Engineer: An arginine stands in a loop of this bacterial DUF433 domain-containing protein, amid a site that also has hydrophobic and acidic residues. The binder is an antibody Fv.

The target is MKTYSEVITISPEIMHGTPVFSGTRVPIQTAIDYFKGGETIDDFLEGFPSVTKEQVLQLLDLLVTNLPVFAA

The starting design is VH: QVQLQESGPGLVKPSQTLSLTCTVSGYSITRSFYWNWIRQHPGKGLEWIGYIYYSGSINYNPSLKSRVTISRDTSKNQFSLKLSSVTAADTAVYYCARAGYDTFYWGQGTLVTVSS VL: DVVMTQSPLSLPVTLGQPASISCRSSQSLQEEGVPAYLEWFQQRPGQSPRLLIYGGSSRFSGVPDRFSGSGSGTDFTLKISRVEAEDVGVYYCYQTYTTVPTFGQGTKLEIK

This is the structural model for those sequences.
């Protein structure tokens, strides 16, 4: 399983600290906005070809493993 | 495939406001990307004017900021440029463009001449 | 503003020969682990510009493999391995590292 730092890069010098897919200039928020808008992973990858499908799937895996526990 | 088309008057008198609209087809301007205005002076290079981001955030070239307004009409999938108090130095081909991190698509360009 | 300096400004080339265009920025366009914020555009006579290279070295979709980009930091190069007649035009480098994107002056490629 990939760690957070292997999938996401955050640096104050990079886009004012905006999280990006590692090795790319593409913000994580851009992918999230695509999916919230009903777009597929494949549609996202067509628009942002520097990102791999593996990276998107790994991002989704990390979101699940890092969810806080919520009281009902 | 995204297509961008500039429209507006080709001739503007000095001191008036230059007004252009970019009509976007094949992609929603609120989905993603930076929606840019860029101009090319006759016989010279390219100058970035500003953008409206898909979120609605706007950024302008500081050299033009006092005279420029960028806006959008999301119901028509259009974004627009207004440049006030124009002079002959504002004569240029004006392009709209969709800029991504890994992609960049330009409109056809429209010549705007500022002349008495 | 980041100053983008292209060299040469005029580039006459014999068909089938290589061409090389330099772009130098007044500050670094690259952070560790991230591709450079440097694009190359081609503008053929009478046409709008089109993207050739993004991130310093990645070829955009549909761009022939005779085009390549290289460099890092402040020094970048666009190469055409074998110039063809349709390569005539003006080539621009462009940075988005800062909040005010800037273009190079352009390099006019001509067939001699």
């Amino acid at each position: 399983m990939k760690t957070y730092s292997e999938v996401i890069t955050i640096s104050p010098e990079i886009m004012h600290g905006t999280p990006v897919f590692s090795g790319t200039r593409v913000p994580i928020q851009t992918a999230i906005d695509y999916f919230k808008g009903g777009e597929t992973i494949d549609d996202f990858l067509e628009g942002f070809p520097s990102v791999t499908k593996e990276q998107v799937l790994q991002l989704l895996d990390l979101l699940v493993t890092n969810l806080p526990v919520f009281a009902a | 495939q995204v297509q961008l088309q500039e429209s507006g008057p080709g001739l503007v008198k000095p001191s008036q406001t230059l007004s252009l609209t970019c009509t976007v087809s094949g992609y929603s301007i609120t989905r993603s990307f930076y929606w840019n205005w860029i101009r090319q002076h006759p016989g010279k290079g390219l100058e970035w004017i500003g953008y409206i981001y898909y979120s609605g955030s706007i950024n302008y070239n500081p050299s033009l900021k006092s005279r420029v307004t960028i806006s959008r009409d999301t119901s028509k999938n259009q974004f627009s440029l207004k440049l006030s108090s124009v002079t002959a130095a504002d004569t240029a081909v004006y392009y709209c463009a969709r800029a991504g991190y890994d992609t960049f698509y330009w409109g056809q360009g429209t010549l705007v001449t500022v002349s008495s | 503003d980041v100053v983008m300096t292209q060299s040469p400004l005029s580039l006459p080339v014999t068909l089938g020969q290589p061409a090389s265009i330099s772009c130098r920025s007044s500050q670094s366009l690259q952070e560790e682990g991230v591709p450079a914020y440097l694009e190359w555009f081609q503008q053929r006579p009478g046409q709008s510009p089109r993207l050739l290279i993004y991130g310093g070295s990645s070829r955009f979709s549909g761009v022939p493999d005779r085009f390549s980009g290289s460099g890092s930091g402040t020094d970048f190069t666009l190469k055409i391995s074998r110039v063809e007649a349709e390569d005539v035009g003006v080539y621009y480098c462009y940075q988005t590292y800062t909040t005010v994107p800037t273009f190079g002056q352009g390099t006019k490629l001509e067939i001699k």

How do they meet?

Analyst: Every structure and binding change here is a computational prediction, not an observation. Numbering is sequential along each chain; binder residues carry HC or LC, and the others are the target's. That arginine, Arg25, forms a salt bridge with LC Glu39 and backbone hydrogen bonds with LC Ala36 and HC Tyr101. HC CDR1 covers helical Tyr34, and HC Asp102 meets the Phe48–Ser50 loop.

Engineer: What does HC R31N with LC T99L do?

Analyst: Predicted affinity decreases. HC Arg31 lies against Tyr34 and pairs with Glu39, while LC Thr99, in CDR3, has no lasting contact. The mutant cannot be placed reliably, so blaming the lost charge is only a guess.

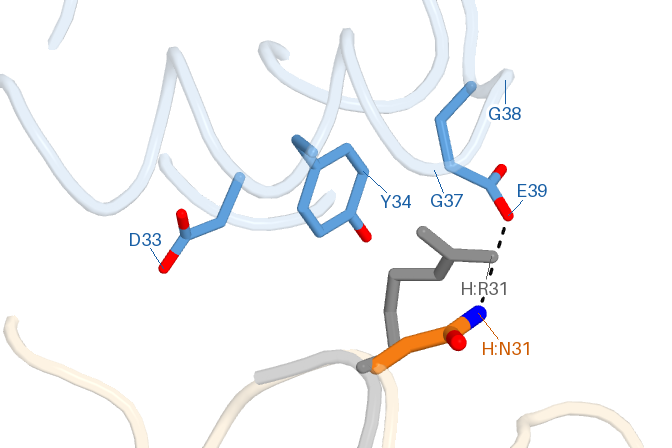
HC R31N is shown near target Tyr34, Gly37 and Glu39, with the old side chain gray, the new one orange and target residues blue. Here and below, any dashes link polar atoms that lie close in one sampled model; the text counts only contacts that most of the models share.

Engineer: And LC Y37E/E39D?

Analyst: This is expected to be a much weaker binder. Both CDR1 residues originally meet Arg25, through a ring and a salt bridge. The new pose is uncertain, but losing the ring and shortening the acid could outweigh the added negative charge.

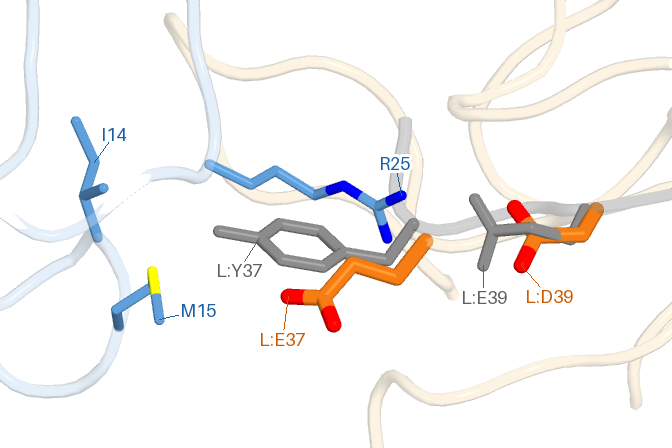
LC Y37E/E39D is shown with target Ile14, Met15 and Arg25.

Engineer: How about HC S32I/Y53Q?

Analyst: Predicted affinity is essentially unchanged, so the starting design remains the incumbent. HC Ile32 keeps serine's contact with Tyr34 and adds Thr30 and Phe48. However, HC Gln53 loses tyrosine's faint touch on Thr30, and HC Arg31 leaves Tyr34. Gains and losses may cancel.

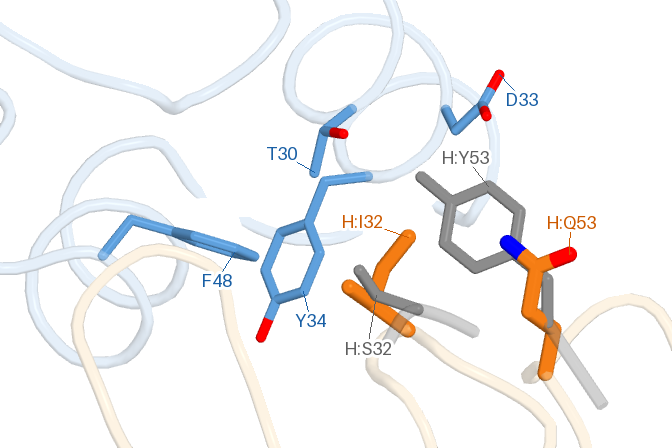
HC S32I/Y53Q is shown with target Thr30, Tyr34 and Phe48.

Engineer: What about HC S32K with LC E31R?

Analyst: The pair is expected to reduce affinity sharply. LC Glu31, in CDR1, sits near the like-charged Glu13, so reversal looks attractive, but lysine may fit poorly where HC Ser32 meets Tyr34. Without a dependable pose, the cause stays open.

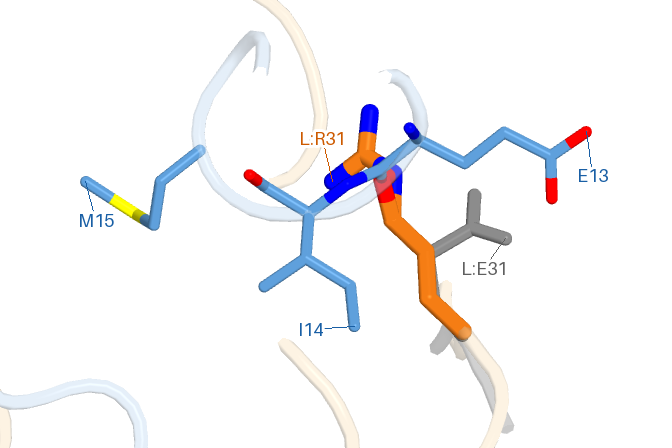
LC E31R is shown with target Glu13, Ile14 and Met15.

Engineer: What happens with HC Y34K and LC Y37R?

Analyst: The mutant is predicted to bind far worse. HC Tyr34 has no consistent target contact, though it may support the binder's loops. Replacing LC Tyr37 with arginine plausibly repels Arg25, but no reliable pose confirms that.

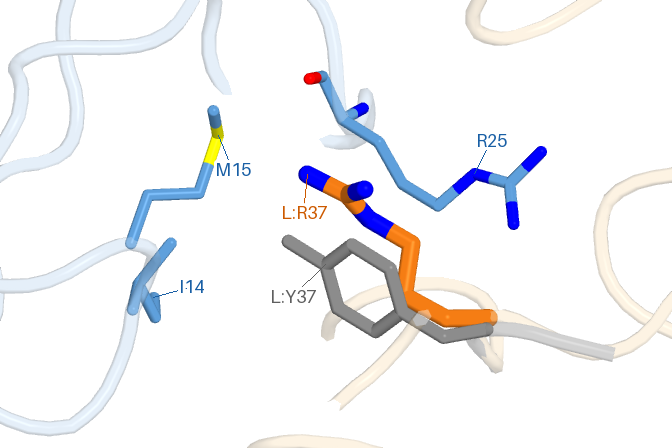
LC Y37R, laid onto the earlier design's pose, is shown with target Met15 and Arg25.

Engineer: And HC F33Y/Y101E?

Analyst: Predicted affinity increases, and this becomes the incumbent. HC Glu101, in CDR3, keeps the backbone hydrogen bond to Arg25 and contact with Val26 and Pro27, giving up Met15 and Phe48. HC Tyr33 retains Phe48 but leaves Gly47, and HC Arg31 leaves Tyr34. Lost contacts hardly explain a gain; an acid near Arg25 may help, although no new salt bridge appears.

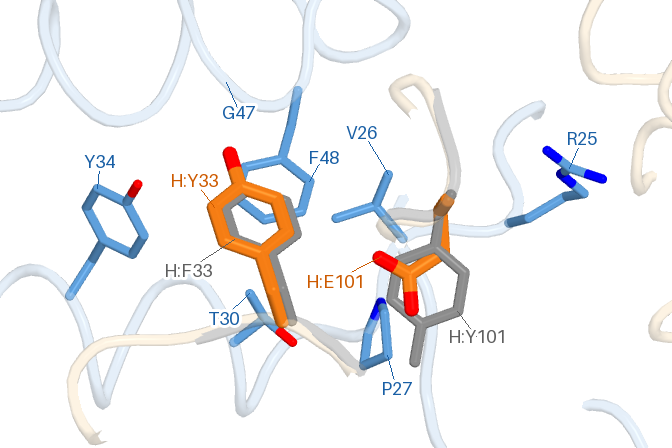
HC F33Y/Y101E is shown with target Arg25, Val26, Pro27 and Phe48.

Engineer: From there, what about HC D102E with LC E31G?

Analyst: It is expected to be a far weaker binder. HC Glu102 preserves aspartate's contacts with the Phe48 loop, including hydrogen bonds to Ser50. LC Gly31 only grazes Glu13, whose backbone gains a hydrogen bond from LC Tyr97. LC Val34 trades Arg25 for Thr24, and LC Pro35 leaves Gly23. Glycine may loosen that loop, or the longer acid may be strained.

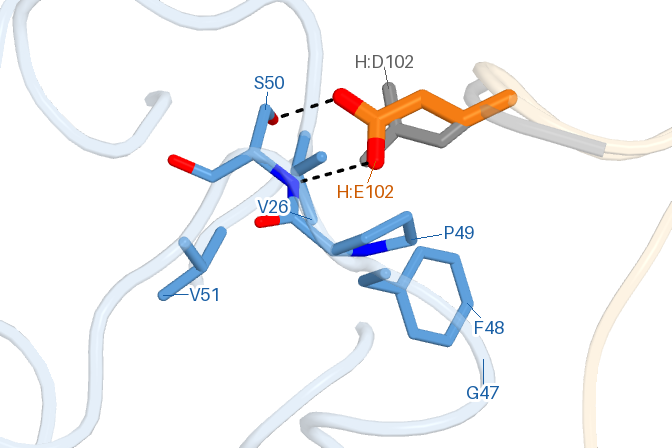
HC D102E is shown with target Phe48, Pro49 and Ser50.

Engineer: How does HC Y53Q with LC G55D fare?

Analyst: Predicted affinity decreases steeply, leaving no trustworthy pose. The original CDR2 residues just brush Thr30 and Arg25, respectively. HC Y53Q appeared in a neutral pair earlier, so suspicion falls on LC Asp55, which may lack room where glycine fits.

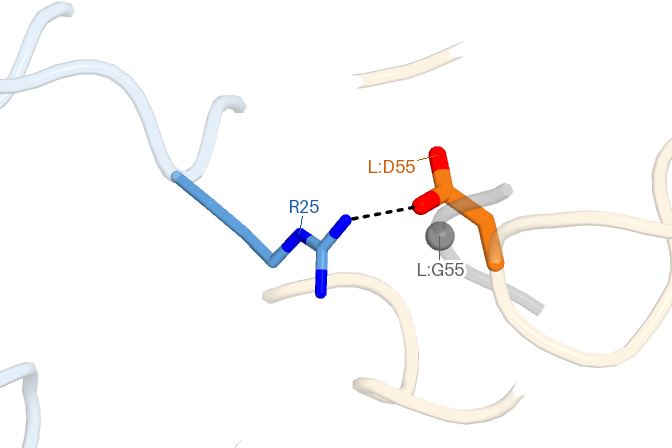
LC G55D is shown with target Arg25.

Engineer: And HC Y27E with LC Y54D?

Analyst: This mutant is predicted to bind much worse. HC Tyr27, in CDR1, contacts and hydrogen-bonds to Tyr34, while framework LC Tyr54 skims Arg25, Pro49 and Ser50. The new arrangement is unresolved, but acids probably replace those broad rings poorly.

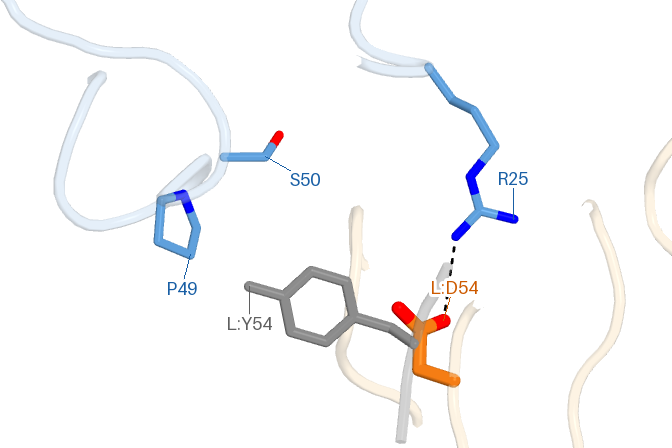
LC Y54D is shown with target Arg25, Pro49 and Ser50.

Engineer: What of LC L38P/T96S?

Analyst: These mutations are expected to reduce affinity greatly. Both original residues have only marginal contact with Arg25, and no dependable pose emerges. Proline might distort CDR1 between LC Tyr37 and LC Glu39, though the CDR3 serine could contribute.

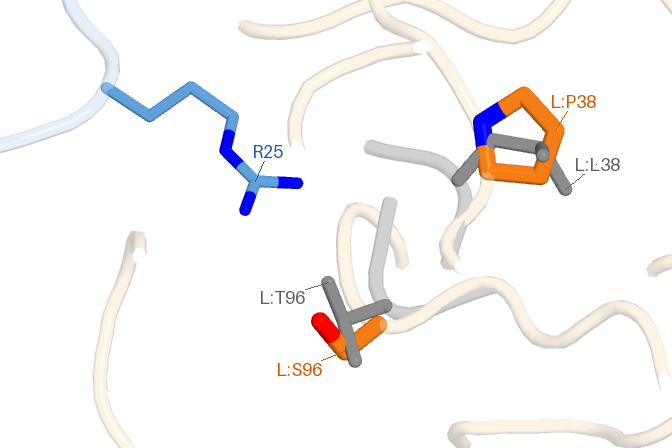
LC L38P/T96S, laid onto the earlier design's pose, is shown with target Arg25.

Engineer: What does HC Y27R/R31Y give?

Analyst: It is expected to be a weaker binder. HC Arg27 keeps the hydrogen bond to Tyr34 and forms salt bridges with Glu39 and Asp43, but loses the ring's packing. HC Tyr31 exchanges arginine's Glu39 salt bridge for contact with Gly37. Salt bridges may repay little here, since charged groups must shed water to pair.

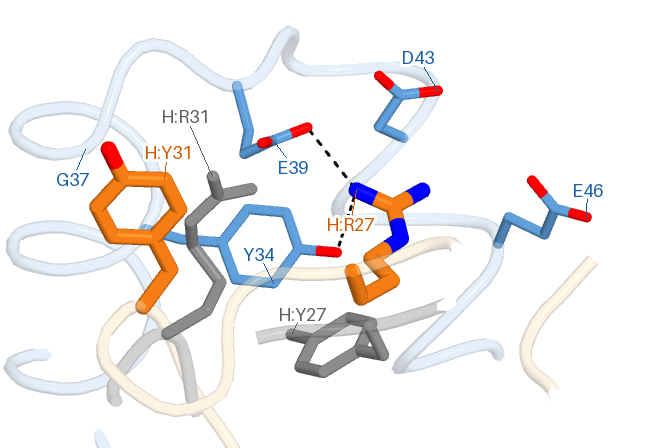
HC Y27R/R31Y is shown with target Tyr34, Gly37, Glu39 and Asp43.

Engineer: And LC E31Y/Y37F?

Analyst: The mutant is predicted to bind better and takes over as incumbent. LC Tyr31 lies against Ile14 and Met15, where glutamate met Glu13. LC Phe37 keeps Arg25 and adds Met15. Covering this hydrophobic patch while removing an acid beside Glu13 plausibly explains the gain.

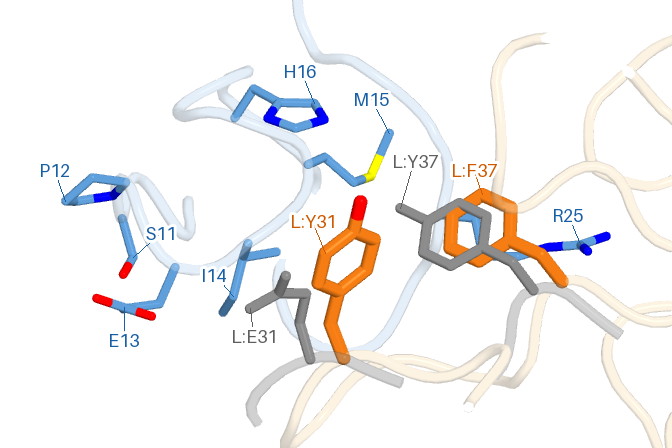
LC E31Y/Y37F is shown with target Glu13, Ile14, Met15 and Arg25.

Engineer: What about HC E101Y with LC Y31E?

Analyst: Predicted affinity decreases markedly. HC Tyr101 keeps glutamate's contacts and regains Phe48. LC Glu31 hydrogen-bonds to the backbone of Ile14 and Met15, but loses the ring's packing against Met15 and returns beside Glu13. The extra contacts apparently do not compensate, and either reversal could be responsible.

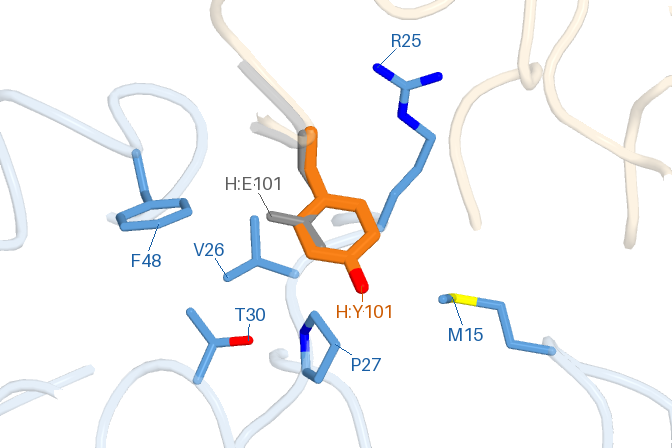
HC E101Y is shown with target Arg25, Val26, Pro27 and Phe48.

Engineer: How about HC Y27F/R31N?

Analyst: This pair is expected to enhance affinity, making a new incumbent. HC Phe27 gives up the hydrogen bond to Tyr34 but rests against both Tyr34 and Glu39. HC Asn31 replaces the salt bridge with hydrogen bonds to Glu39 and the Gly37 backbone. Elsewhere, LC Tyr54 settles against Pro49 and LC Pro35 leaves Gly23. HC R31N appeared in an unfavorable pair earlier, so its partner mutation or background evidently matters.

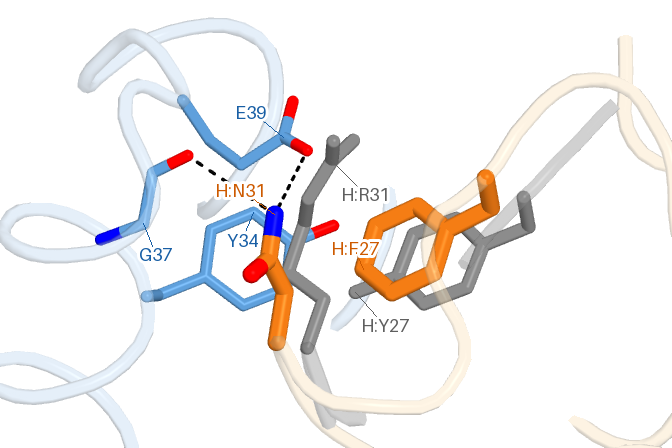
HC Y27F/R31N is shown with target Tyr34, Gly37 and Glu39.

Engineer: And LC Y31E/F37Y?

Analyst: It is predicted to bind far worse. LC Glu31 only skims Glu13 and Ile14, LC Tyr37 keeps just Arg25, and HC Glu101 loses Pro27. Both LC positions let go of Met15, supporting the inference that covering it matters.

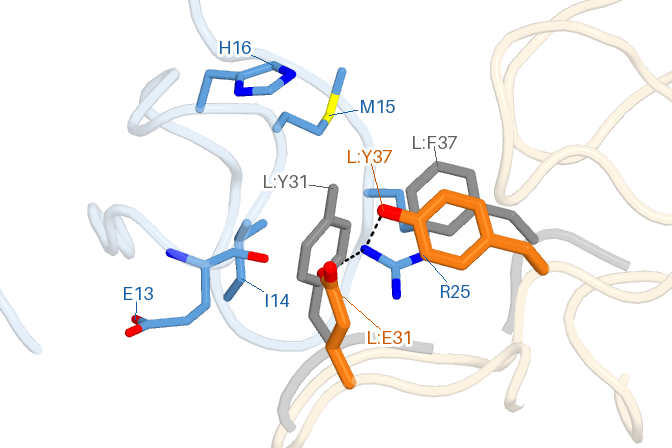
LC Y31E/F37Y is shown with target Glu13, Ile14, Met15 and Arg25.

Engineer: Which design comes out best overall?

Analyst: The one carrying HC Y27F/R31N/F33Y/Y101E and LC E31Y/Y37F. It is expected to be a much stronger binder than the start, with a confidently modelled interface.

Its sequence is VH: QVQLQESGPGLVKPSQTLSLTCTVSGFSITNSYYWNWIRQHPGKGLEWIGYIYYSGSINYNPSLKSRVTISRDTSKNQFSLKLSSVTAADTAVYYCARAGEDTFYWGQGTLVTVSS VL: DVVMTQSPLSLPVTLGQPASISCRSSQSLQYEGVPAFLEWFQQRPGQSPRLLIYGGSSRFSGVPDRFSGSGSGTDFTLKISRVEAEDVGVYYCYQTYTTVPTFGQGTKLEIK

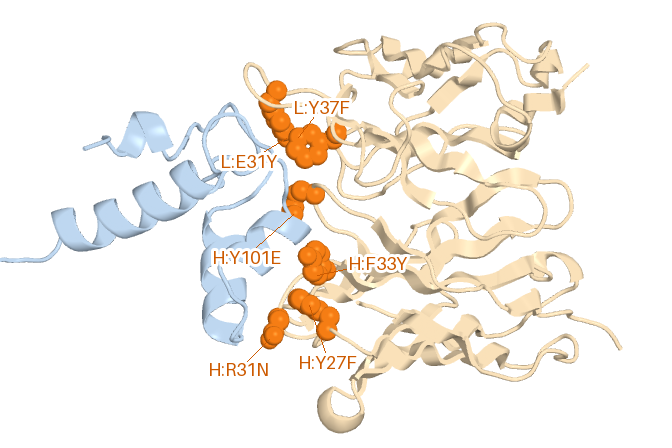
The whole final complex is shown with the target pale blue, the binder pale orange and side chains that differ from the start as orange spheres.

Engineer: So what does this target want from a binder?

Analyst: The predictions favor surrounding Arg25 with an acid at LC Glu39, a ring at LC Phe37, and backbone hydrogen bonds involving LC Ala36 and HC Glu101. They favor aromatic cover for Ile14 and Met15, supplied by LC Tyr31 with LC Phe37 alongside.

Around Tyr34, they favor rings at HC Phe27 and HC Tyr33, with neutral, polar HC Asn31 reaching Gly37 and Glu39. HC Tyr54 hydrogen-bonds to Asp33, and the short acid HC Asp102 holds Ser50.

They disfavor charged replacements for HC Phe27, LC Phe37 or LC Tyr54, an acid beside Glu13, a larger residue replacing LC Gly55, and proline replacing LC Leu38. Because the mutations come in pairs, these preferences for individual positions remain inferences.